# Substitutions in a nanobody against a DUF4364 protein

The target is a DUF4364 family protein from Eubacteriales, or possibly one domain of it. The site is a mostly helical surface, formed by residues near the N-terminus and others from the middle of the chain.

Target sequence: MAEPFTIYKLTILNMLDKVDFPLTNTQISDFFLEQEYTDYFRVQQVLNDLADSGLIRTESTHSNTQYYITAAGRETLGFFRDKLTDAIEHDTIAYFEKNKMALRTVNSIIADYYKTPNQDYAVRCQFRVHDTNLIDLTLTVKNKEQAEAICNNWKKQNEDVYAYLMDILMQ

Starting nanobody: DVQLQESGGGLVQAGGSLRLSCAASGSLSSFDANGWWRQAPGKEREFVARINKDGIIKLADSVKGRFTISIDSAENTLALQMNRLKPEDTAVYYCFALNFNAYWGQGTQVTVSS

Co-folded model of the target and the binder:
Amino acid sequence: MAEPFTIYKLTILNMLDKVDFPLTNTQISDFFLEQEYTDYFRVQQVLNDLADSGLIRTESTHSNTQYYITAAGRETLGFFRDKLTDAIEHDTIAYFEKNKMALRTVNSIIADYYKTPNQDYAVRCQFRVHDTNLIDLTLTVKNKEQAEAICNNWKKQNEDVYAYLMDILMQ
Amino acid sequence: DVQLQESGGGLVQAGGSLRLSCAASGSLSSFDANGWWRQAPGKEREFVARINKDGIIKLADSVKGRFTISIDSAENTLALQMNRLKPEDTAVYYCFALNFNAYWGQGTQVTVSS
């Protein structure tokens, strides 16, 4: 069974994805040791496998190795994200907070539509920052073409819409 | 140790079609996901298409409606059918397989002329 080894890979990818800066070997290893997930040598094995697979990349300085997630690493993390428990996620966030490591701002731009019982279409547009909806709009339209247009335009216009709403509605 | 070998690349006129194939030394059905990535000159490698063990397919937005991914179990090959090709599709295309280890092919060049 390779399930624990898989979880360790995903945990490292998750750590690297939560920040806008590289992590050092010590920062990654100390998390696993502090949480008693595994030992130092297993962490090094996991890091090597991730690097060999092109899911992370490394940059060495004179005294340190820094680790970065790659685009392939982000896709892999997204594909297997349901295998990460809420406990691991919580532990990761707590570790970064304890060590004064700033989490990167995560923006989620979501637009989708569904047909209503009244044969109209409801289009839901969300702009989320860290699980918080800064905007959550639902618009009713008459046909699928309008719903698709709104979804496509939301992907392009979300920041401008937010800025406009804040400008006219704040205070 | 898994080896992946791409084939089917080449030069094609805009609007044309190509079919890429990827052969694996082990059973493709044993992976959690199989897919294609591409890298244009001066750019980072980008996702193109994936089919998971459950048959669920994901395509990059830039290729939706034009590309189709499939697995031929009898031939043990992963395929990418590329239709209505654009100059922007010019890249080296890499076969990708994932089972907690990630495996990459050597790449095959696709060039789309205007």

Every structure and binding outcome here is computed, and none has been measured. Residues are numbered sequentially along each chain, without an antibody numbering scheme. Each mutant is made from the best nanobody so far, called the parent, and compared with it. At the outset, the model cannot place the nanobody on the target with any certainty.

1. Ala102Gly versus the parent: the predicted advantage goes to the parent. The substitution removes a methyl group from CDR3 and allows the backbone more freedom. Neither design has a dependable pose, so contacts cannot explain the difference. Ala102 stays.

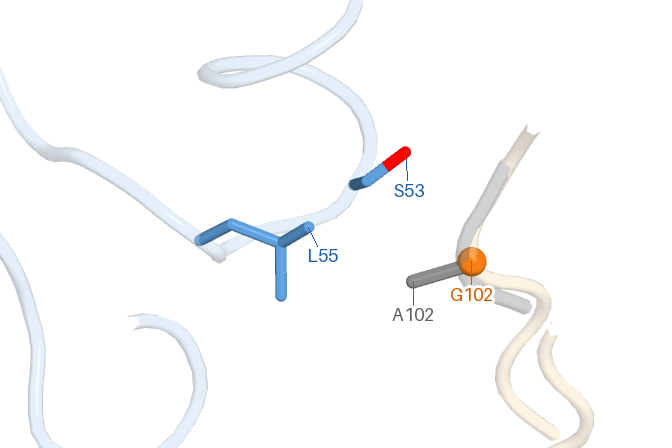
Ala102Gly near the target's Ser53 and Leu55, with the old side chain in gray, the new one in orange and target residues in blue. The close-ups each come from a single predicted structure, whose polar contacts are dashed; the text counts only contacts that most of the models share.

2. The predicted affinity of Asp32Glu/Phe100Leu comes out behind the parent's. An acidic side chain in CDR1 gets longer, and an aromatic ring in CDR3 becomes a branched aliphatic group. The pose is still uncertain, and the two effects cannot be separated. Neither substitution is kept.

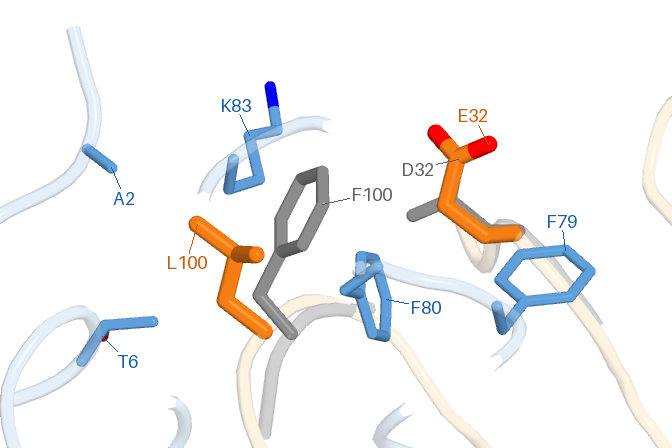
Asp32Glu/Phe100Leu near the target's Thr6, Phe79 and Phe80, with the old binder laid onto the new pose.

3. In Asn52Thr/Phe96Leu, the nanobody's modelled hold on the target is stronger. A credible pose emerges, with Thr52 of CDR2 resting against the target's Phe79, while Leu96 at the base of CDR3 makes no consistent contact. Threonine's methyl group may suit the aromatic neighbor, although leucine could be helping indirectly by shaping the loop. This mutant becomes the parent.

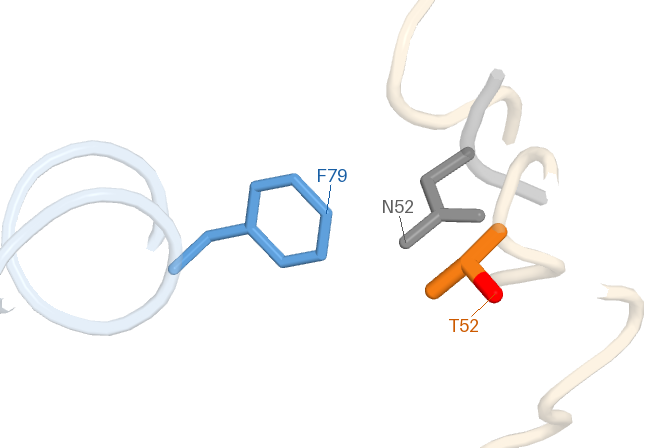
Asn52Thr beside the target's Phe79.

4. Next is Ala33Tyr, and predicted affinity goes up. In CDR1, alanine touched only the target's Phe79. Tyrosine keeps that contact and also reaches the target's Glu75, lying against it and forming a hydrogen bond. The larger side chain seems to make up for the loss of the salt bridge between the nanobody's Arg50 and Glu75. Tyr33 is carried forward.

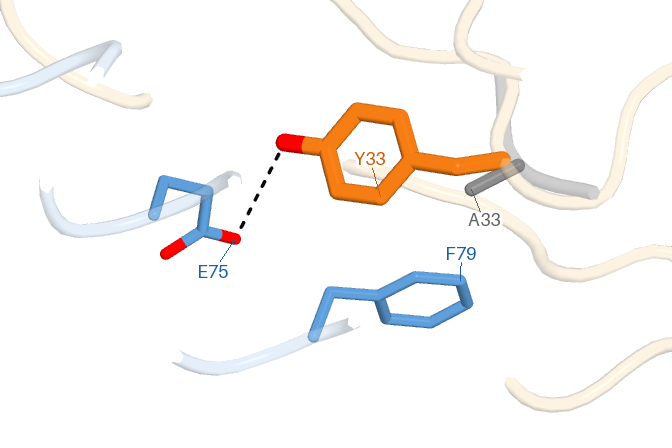
Ala33Tyr with the target's Glu75 and Phe79.

5. With Leu98Asn/Phe100Leu in CDR3, computed affinity rises sharply. Leu98 lay against the target's Thr76 and Phe80, whereas Asn98 hydrogen-bonds to Thr76. Phe100 touched the target's Thr6, Phe80 and Lys83; Leu100 settles among Thr6, Leu10, Thr76 and Phe80 and makes a backbone hydrogen bond to Lys9.

Elsewhere, the nanobody's Arg50 regains its salt bridge with Glu75 and meets Phe79, while its Asp32 leaves Phe79 and its Tyr33 no longer lies against Glu75. A polar partner for Thr76 and a better-fitting hydrophobic group plausibly work together, but the credit belongs to the pair. Both enter the parent.

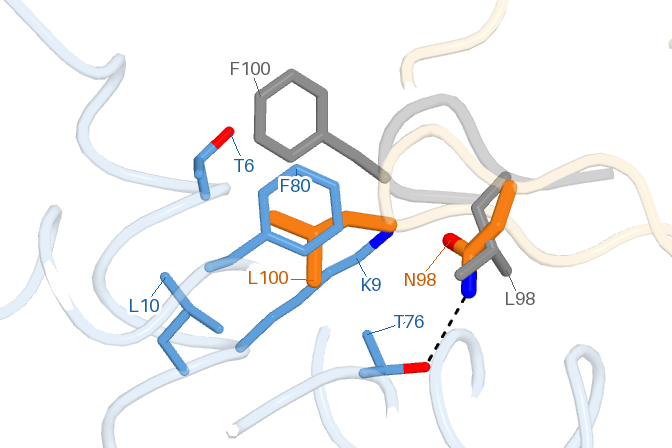
Leu98Asn/Phe100Leu among the target's Thr6, Lys9, Leu10, Thr76 and Phe80, with the old binder laid onto the new pose.

6. When Asp32Tyr/Ala102Ser is introduced, predicted binding declines steeply. Tyr32 adds the target's Phe79 to the Phe80 contact that aspartate already made. However, Ala102 had a backbone hydrogen bond to the target's Ser53 and nestled against Leu55, and serine only grazes that area. The nanobody's Leu100 also loses its bond to Lys9 and its contact with Thr76, suggesting that CDR3 is less well seated. The parent stands.

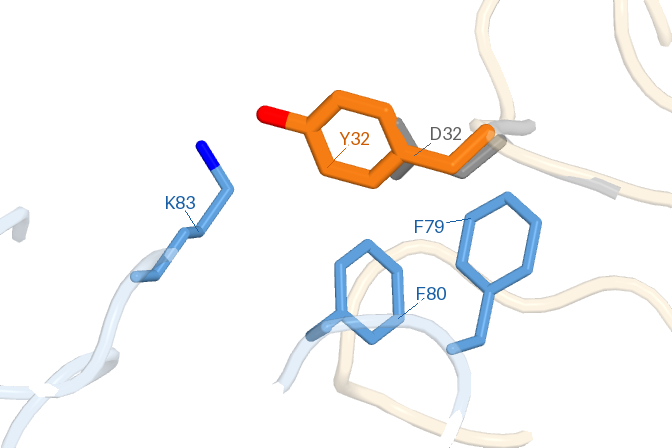
Asp32Tyr near the target's Phe79, Phe80 and Lys83.

7. Thr52Phe/Leu100Phe against the parent: the model favors the parent by a wide margin. Phe52 keeps the target's Phe79 and reaches Lys156, which also forms a salt bridge with the nanobody's Asp54. At the target's Glu75, Tyr33 and Arg50 gain packing while framework Phe47 loses it. Phe100 gives up leucine's contact with Thr76 and the backbone bond to Lys9. The new contacts apparently do not compensate, and the pair is dropped.

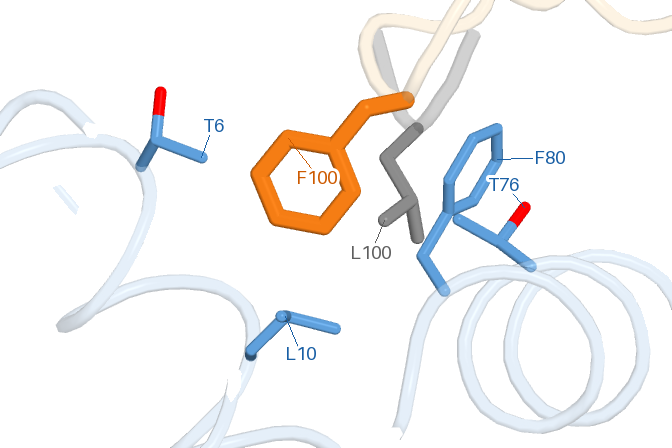
Leu100Phe among the target's Thr6, Leu10, Thr76 and Phe80, with the old binder laid onto the new pose.

8. The computed affinity of Asp32Tyr/Asn98Asp falls far behind the parent's. Tyr32 again touches the target's Phe79 and Phe80, and Asp98 preserves the hydrogen bond to Thr76. Yet the nanobody's Arg50 loses both Glu75 and Phe79, and its Ala102 leaves Leu55. A new negative charge close to the target's Glu75 may be unwelcome, though the tyrosine could also be responsible. Neither is retained.

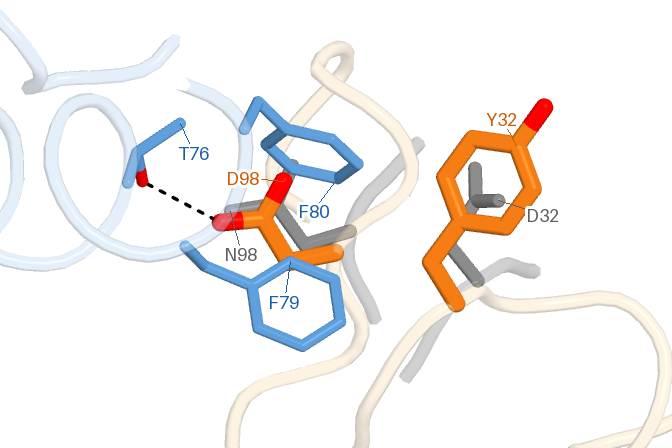
Asp32Tyr/Asn98Asp with the target's Thr76, Phe79 and Phe80.

9. In Asn101Ser/Ala102Met, the predicted grip on the target is weaker. Serine maintains the hydrogen bond that Asn101 made to the target's Lys9. Methionine still touches the target's Leu55, but alanine's backbone bond to Ser53 is gone. Perhaps the longer side chain holds the CDR3 backbone away from the surface. The parent is unchanged.

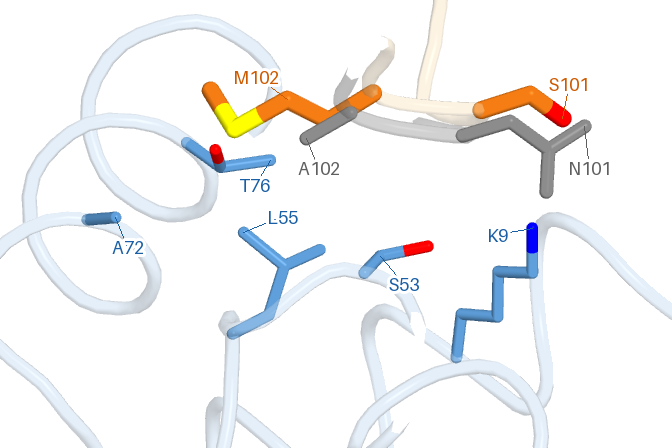
Asn101Ser/Ala102Met near the target's Lys9, Ser53 and Leu55.

10. For Tyr33Phe/Leu100Phe, predicted affinity is far down. Without its hydroxyl, the ring at 33 keeps the target's Phe79 and adds Phe80, and the nanobody's Asp32 also picks up Phe79. Phe100 again lacks the Thr76 contact and the backbone bond to Lys9. That recurring loss makes position 100 the likelier culprit, without clearing Phe33. Both are discarded.

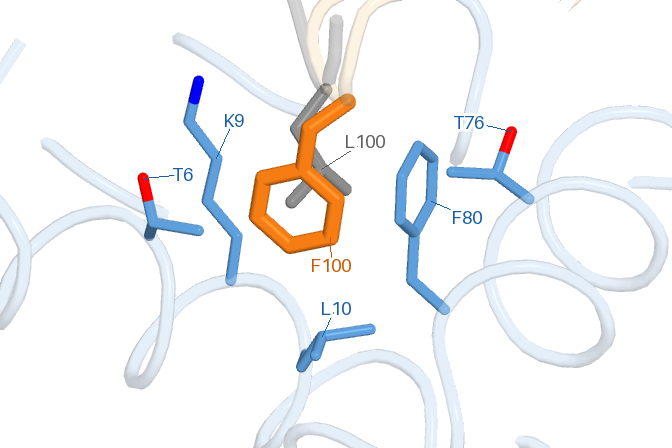
Leu100Phe with the target's Thr6, Lys9, Leu10, Thr76 and Phe80.

11. Asp32Phe/Leu100Phe puts a ring into both CDR1 and CDR3, and modelled affinity drops heavily. Phe32 keeps the target's Phe80 and reaches Met1. Phe100 gains the target's Lys83 but loses Thr76 and the bond to Lys9, much as it sat before mutant 5. Reaching more peripheral residues seems a poor exchange for leucine's fit, and the parent remains.

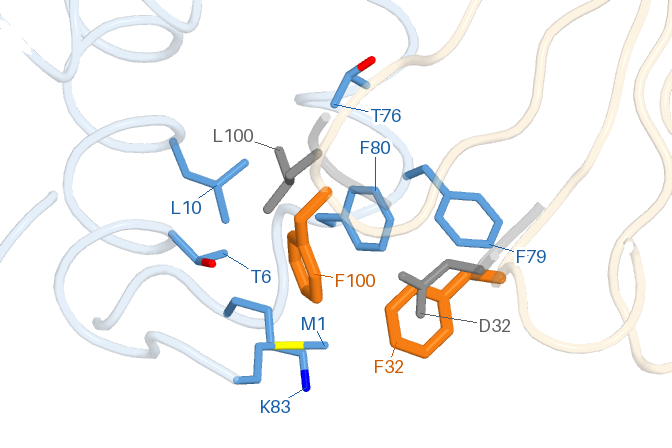
Asp32Phe/Leu100Phe near the target's Met1, Thr6, Leu10, Phe80 and Lys83.

12. When Tyr33Ala goes into the parent, predicted binding declines. Both side chains touch the target's Phe79, so no lost partner explains the result. Tyrosine presumably covers more of that ring than a methyl group can. This reversal agrees with mutant 4, and Tyr33 stays.

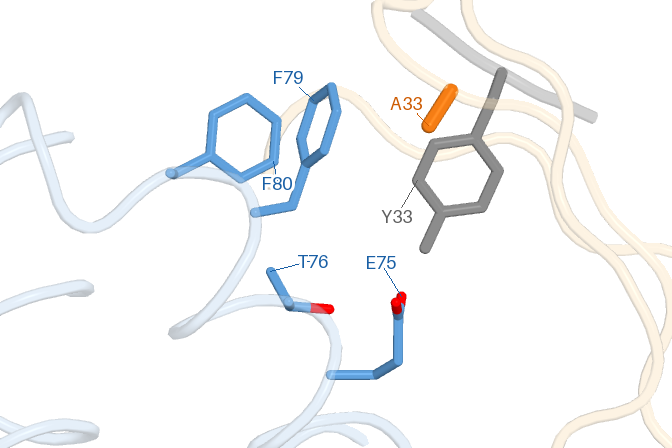
Tyr33Ala near the target's Glu75, Thr76, Phe79 and Phe80.

13. Arg50Ser/Leu100Phe versus the parent: a large predicted advantage to the parent. In CDR2, Arg50 paired its positive charge with the target's Glu75 and lay against Phe79; the short, neutral serine does neither. The nanobody's Asp32 picks up Phe79. Phe100 keeps leucine's packing partners this time and touches Lys9, but lacks the backbone bond to it. Either substitution could be costly, and neither is kept.

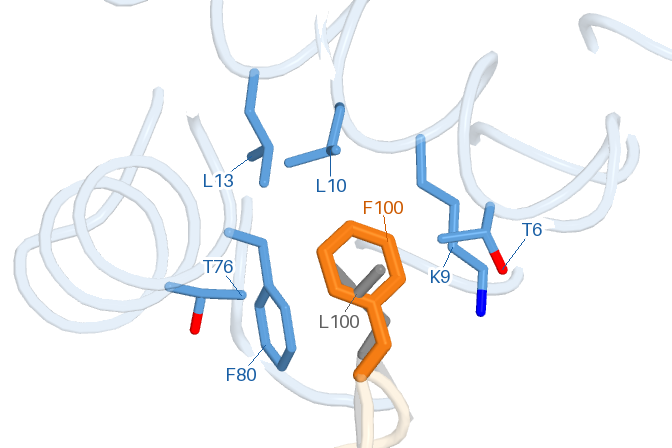
Leu100Phe among the target's Thr6, Lys9, Leu10, Leu13, Thr76 and Phe80.

14. The predicted affinity of Asp32Phe/Ala102Ser comes out far behind. In the parent, Asp32 touches the target's Phe80 and Ala102 engages Ser53 and Leu55. The mutant cannot be placed reliably, so there are no new contacts to interpret. As in mutant 6, a ring at 32 combined with serine at 102 is set aside.

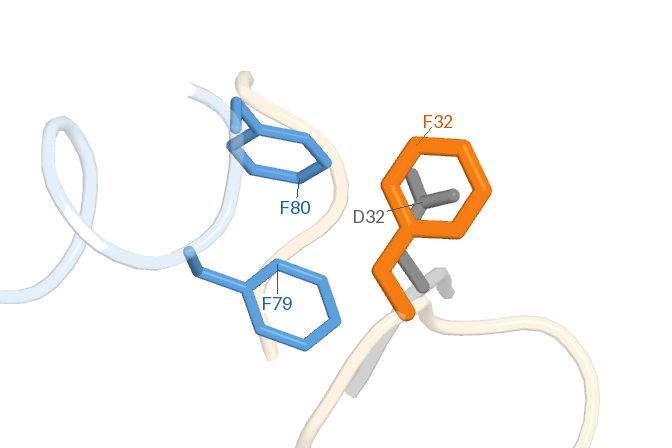
Asp32Phe near the target's Phe79 and Phe80.

15. In Leu100Trp, the nanobody's computed hold is much weaker. Tryptophan keeps the target's Thr6, Leu10 and Phe80 and extends to Ile7 and Lys83, but loses Thr76 and the backbone bond to Lys9. The nanobody's Asp32 gains Phe79. Because this substitution comes alone, it is direct evidence that the model prefers leucine here, probably because the broad, rigid indole fits less well. Leu100 stays.

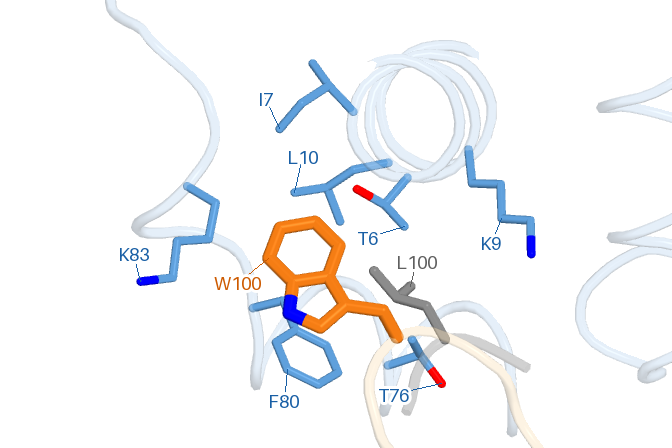
Leu100Trp among the target's Thr6, Ile7, Lys9, Leu10, Thr76, Phe80 and Lys83.

16. With Leu100Trp/Asn101Ala, predicted affinity is well down on the parent. Here tryptophan retains all of leucine's contacts, including the backbone bond to the target's Lys9. Alanine cannot replace the hydrogen bond from Asn101 to that lysine and makes no lasting contact. That loss may matter, as may tryptophan's bulk, since touching the same residues does not guarantee an equally good fit. The pair is dropped.

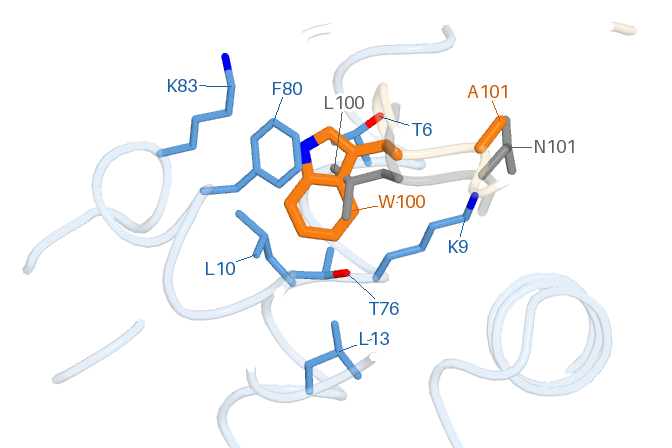
Leu100Trp/Asn101Ala near the target's Thr6, Lys9, Leu10, Thr76 and Phe80.

17. Asn98Leu/Leu100Gly shifts the leucine along CDR3, and modelled affinity falls a long way. Leu98 lies against the target's Thr76 and Phe80 without asparagine's hydrogen bond. Gly100 only brushes the target's Thr6 and Lys9, presumably leaving leucine's hydrophobic space empty. The nanobody's Arg50 loses Glu75 and Phe79, while its Tyr33 and Asp32 pick them up, respectively. The parent holds.

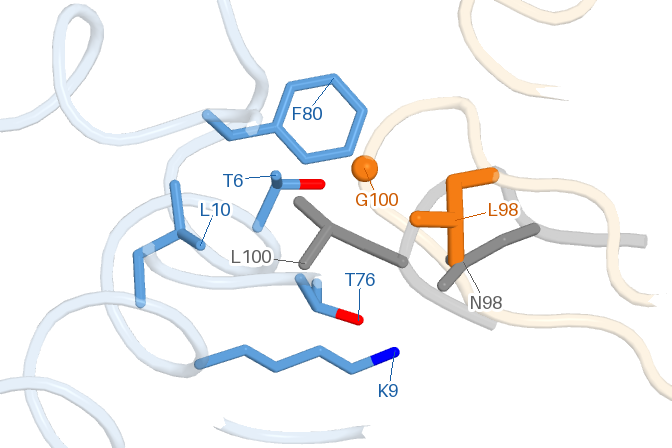
Asn98Leu/Leu100Gly with the target's Thr6, Lys9, Leu10, Thr76 and Phe80.

18. When Asn99Ala/Asn101Leu is introduced, predicted binding declines markedly. Position 99 only skims the target's Phe80 with either side chain. Leu101 touches the target's Lys9, Asp49, Leu50 and Ser53 but cannot make asparagine's hydrogen bond to Lys9. Neighboring Leu100 also loses its own bond to Lys9 and its Thr76 contact. A greasy group in this largely polar spot may unsettle the loop, although Asn99 could have a structural role too. Neither is kept.

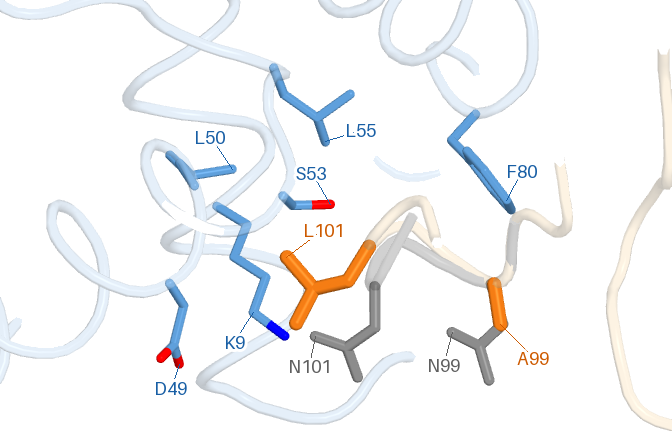
Asn99Ala/Asn101Leu near the target's Lys9, Asp49, Leu50, Ser53 and Phe80.

The best design overall is mutant 5, which carries Ala33Tyr/Asn52Thr/Phe96Leu/Leu98Asn/Phe100Leu relative to the start. It is predicted to bind far better than the starting nanobody, and its interface is modelled with confidence.

Final nanobody: DVQLQESGGGLVQAGGSLRLSCAASGSLSSFDYNGWWRQAPGKEREFVARITKDGIIKLADSVKGRFTISIDSAENTLALQMNRLKPEDTAVYYCLANNLNAYWGQGTQVTVSS

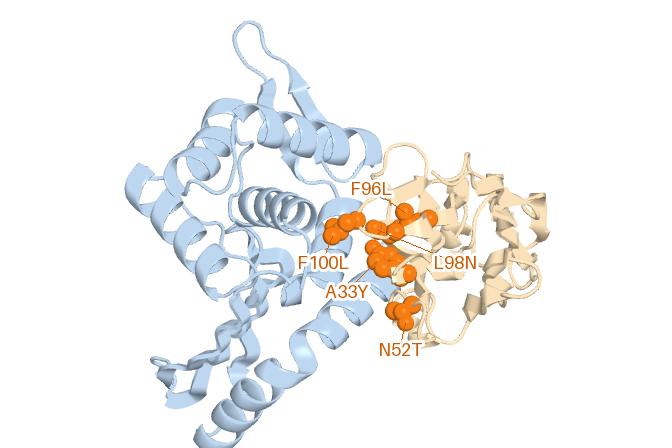
The final complex, with the target in pale blue, the nanobody in pale orange and the side chains that differ from the start as orange spheres.

So what does this target want? The predictions favor a medium-sized, branched hydrophobic residue at binder position 100, where leucine fits among the target's Thr6, Leu10, Thr76 and Phe80 and its backbone bonds to Lys9. Around it they favor neutral hydrogen-bonding side chains, with Asn98 for the target's Thr76 and Asn101 for Lys9. Small Ala102 sits against the target's Leu55 and bonds to Ser53 through its backbone.

At the target's Phe79, the favored arrangement is a ring at binder position 33, compact Thr52 and long, positive Arg50, which also pairs with Glu75. Asp32 borders the target's Phe80. The nanobody's framework contributes untested contacts as well: Trp37 against the target's Ala71, Ala72 and Glu75, Phe47 against Glu75, and Trp104 against Ala72, with a hydrogen bond to the backbone of Ser53.

The clearest things to avoid in the predictions are tryptophan at 100 and, once the interface has formed, alanine at 33. Glycine at 102 is also disfavored, though only tested without a reliable pose. Other warnings come from paired substitutions and are less certain: phenylalanine or glycine at 100, rings at 32 or 52, aspartate or leucine at 98, nonpolar residues at 101, serine or methionine at 102, and the loss of Arg50. Overall, the predictions favor a closely fitted CDR3 with its hydrogen bonds intact over bulkier side chains that simply touch more of the target.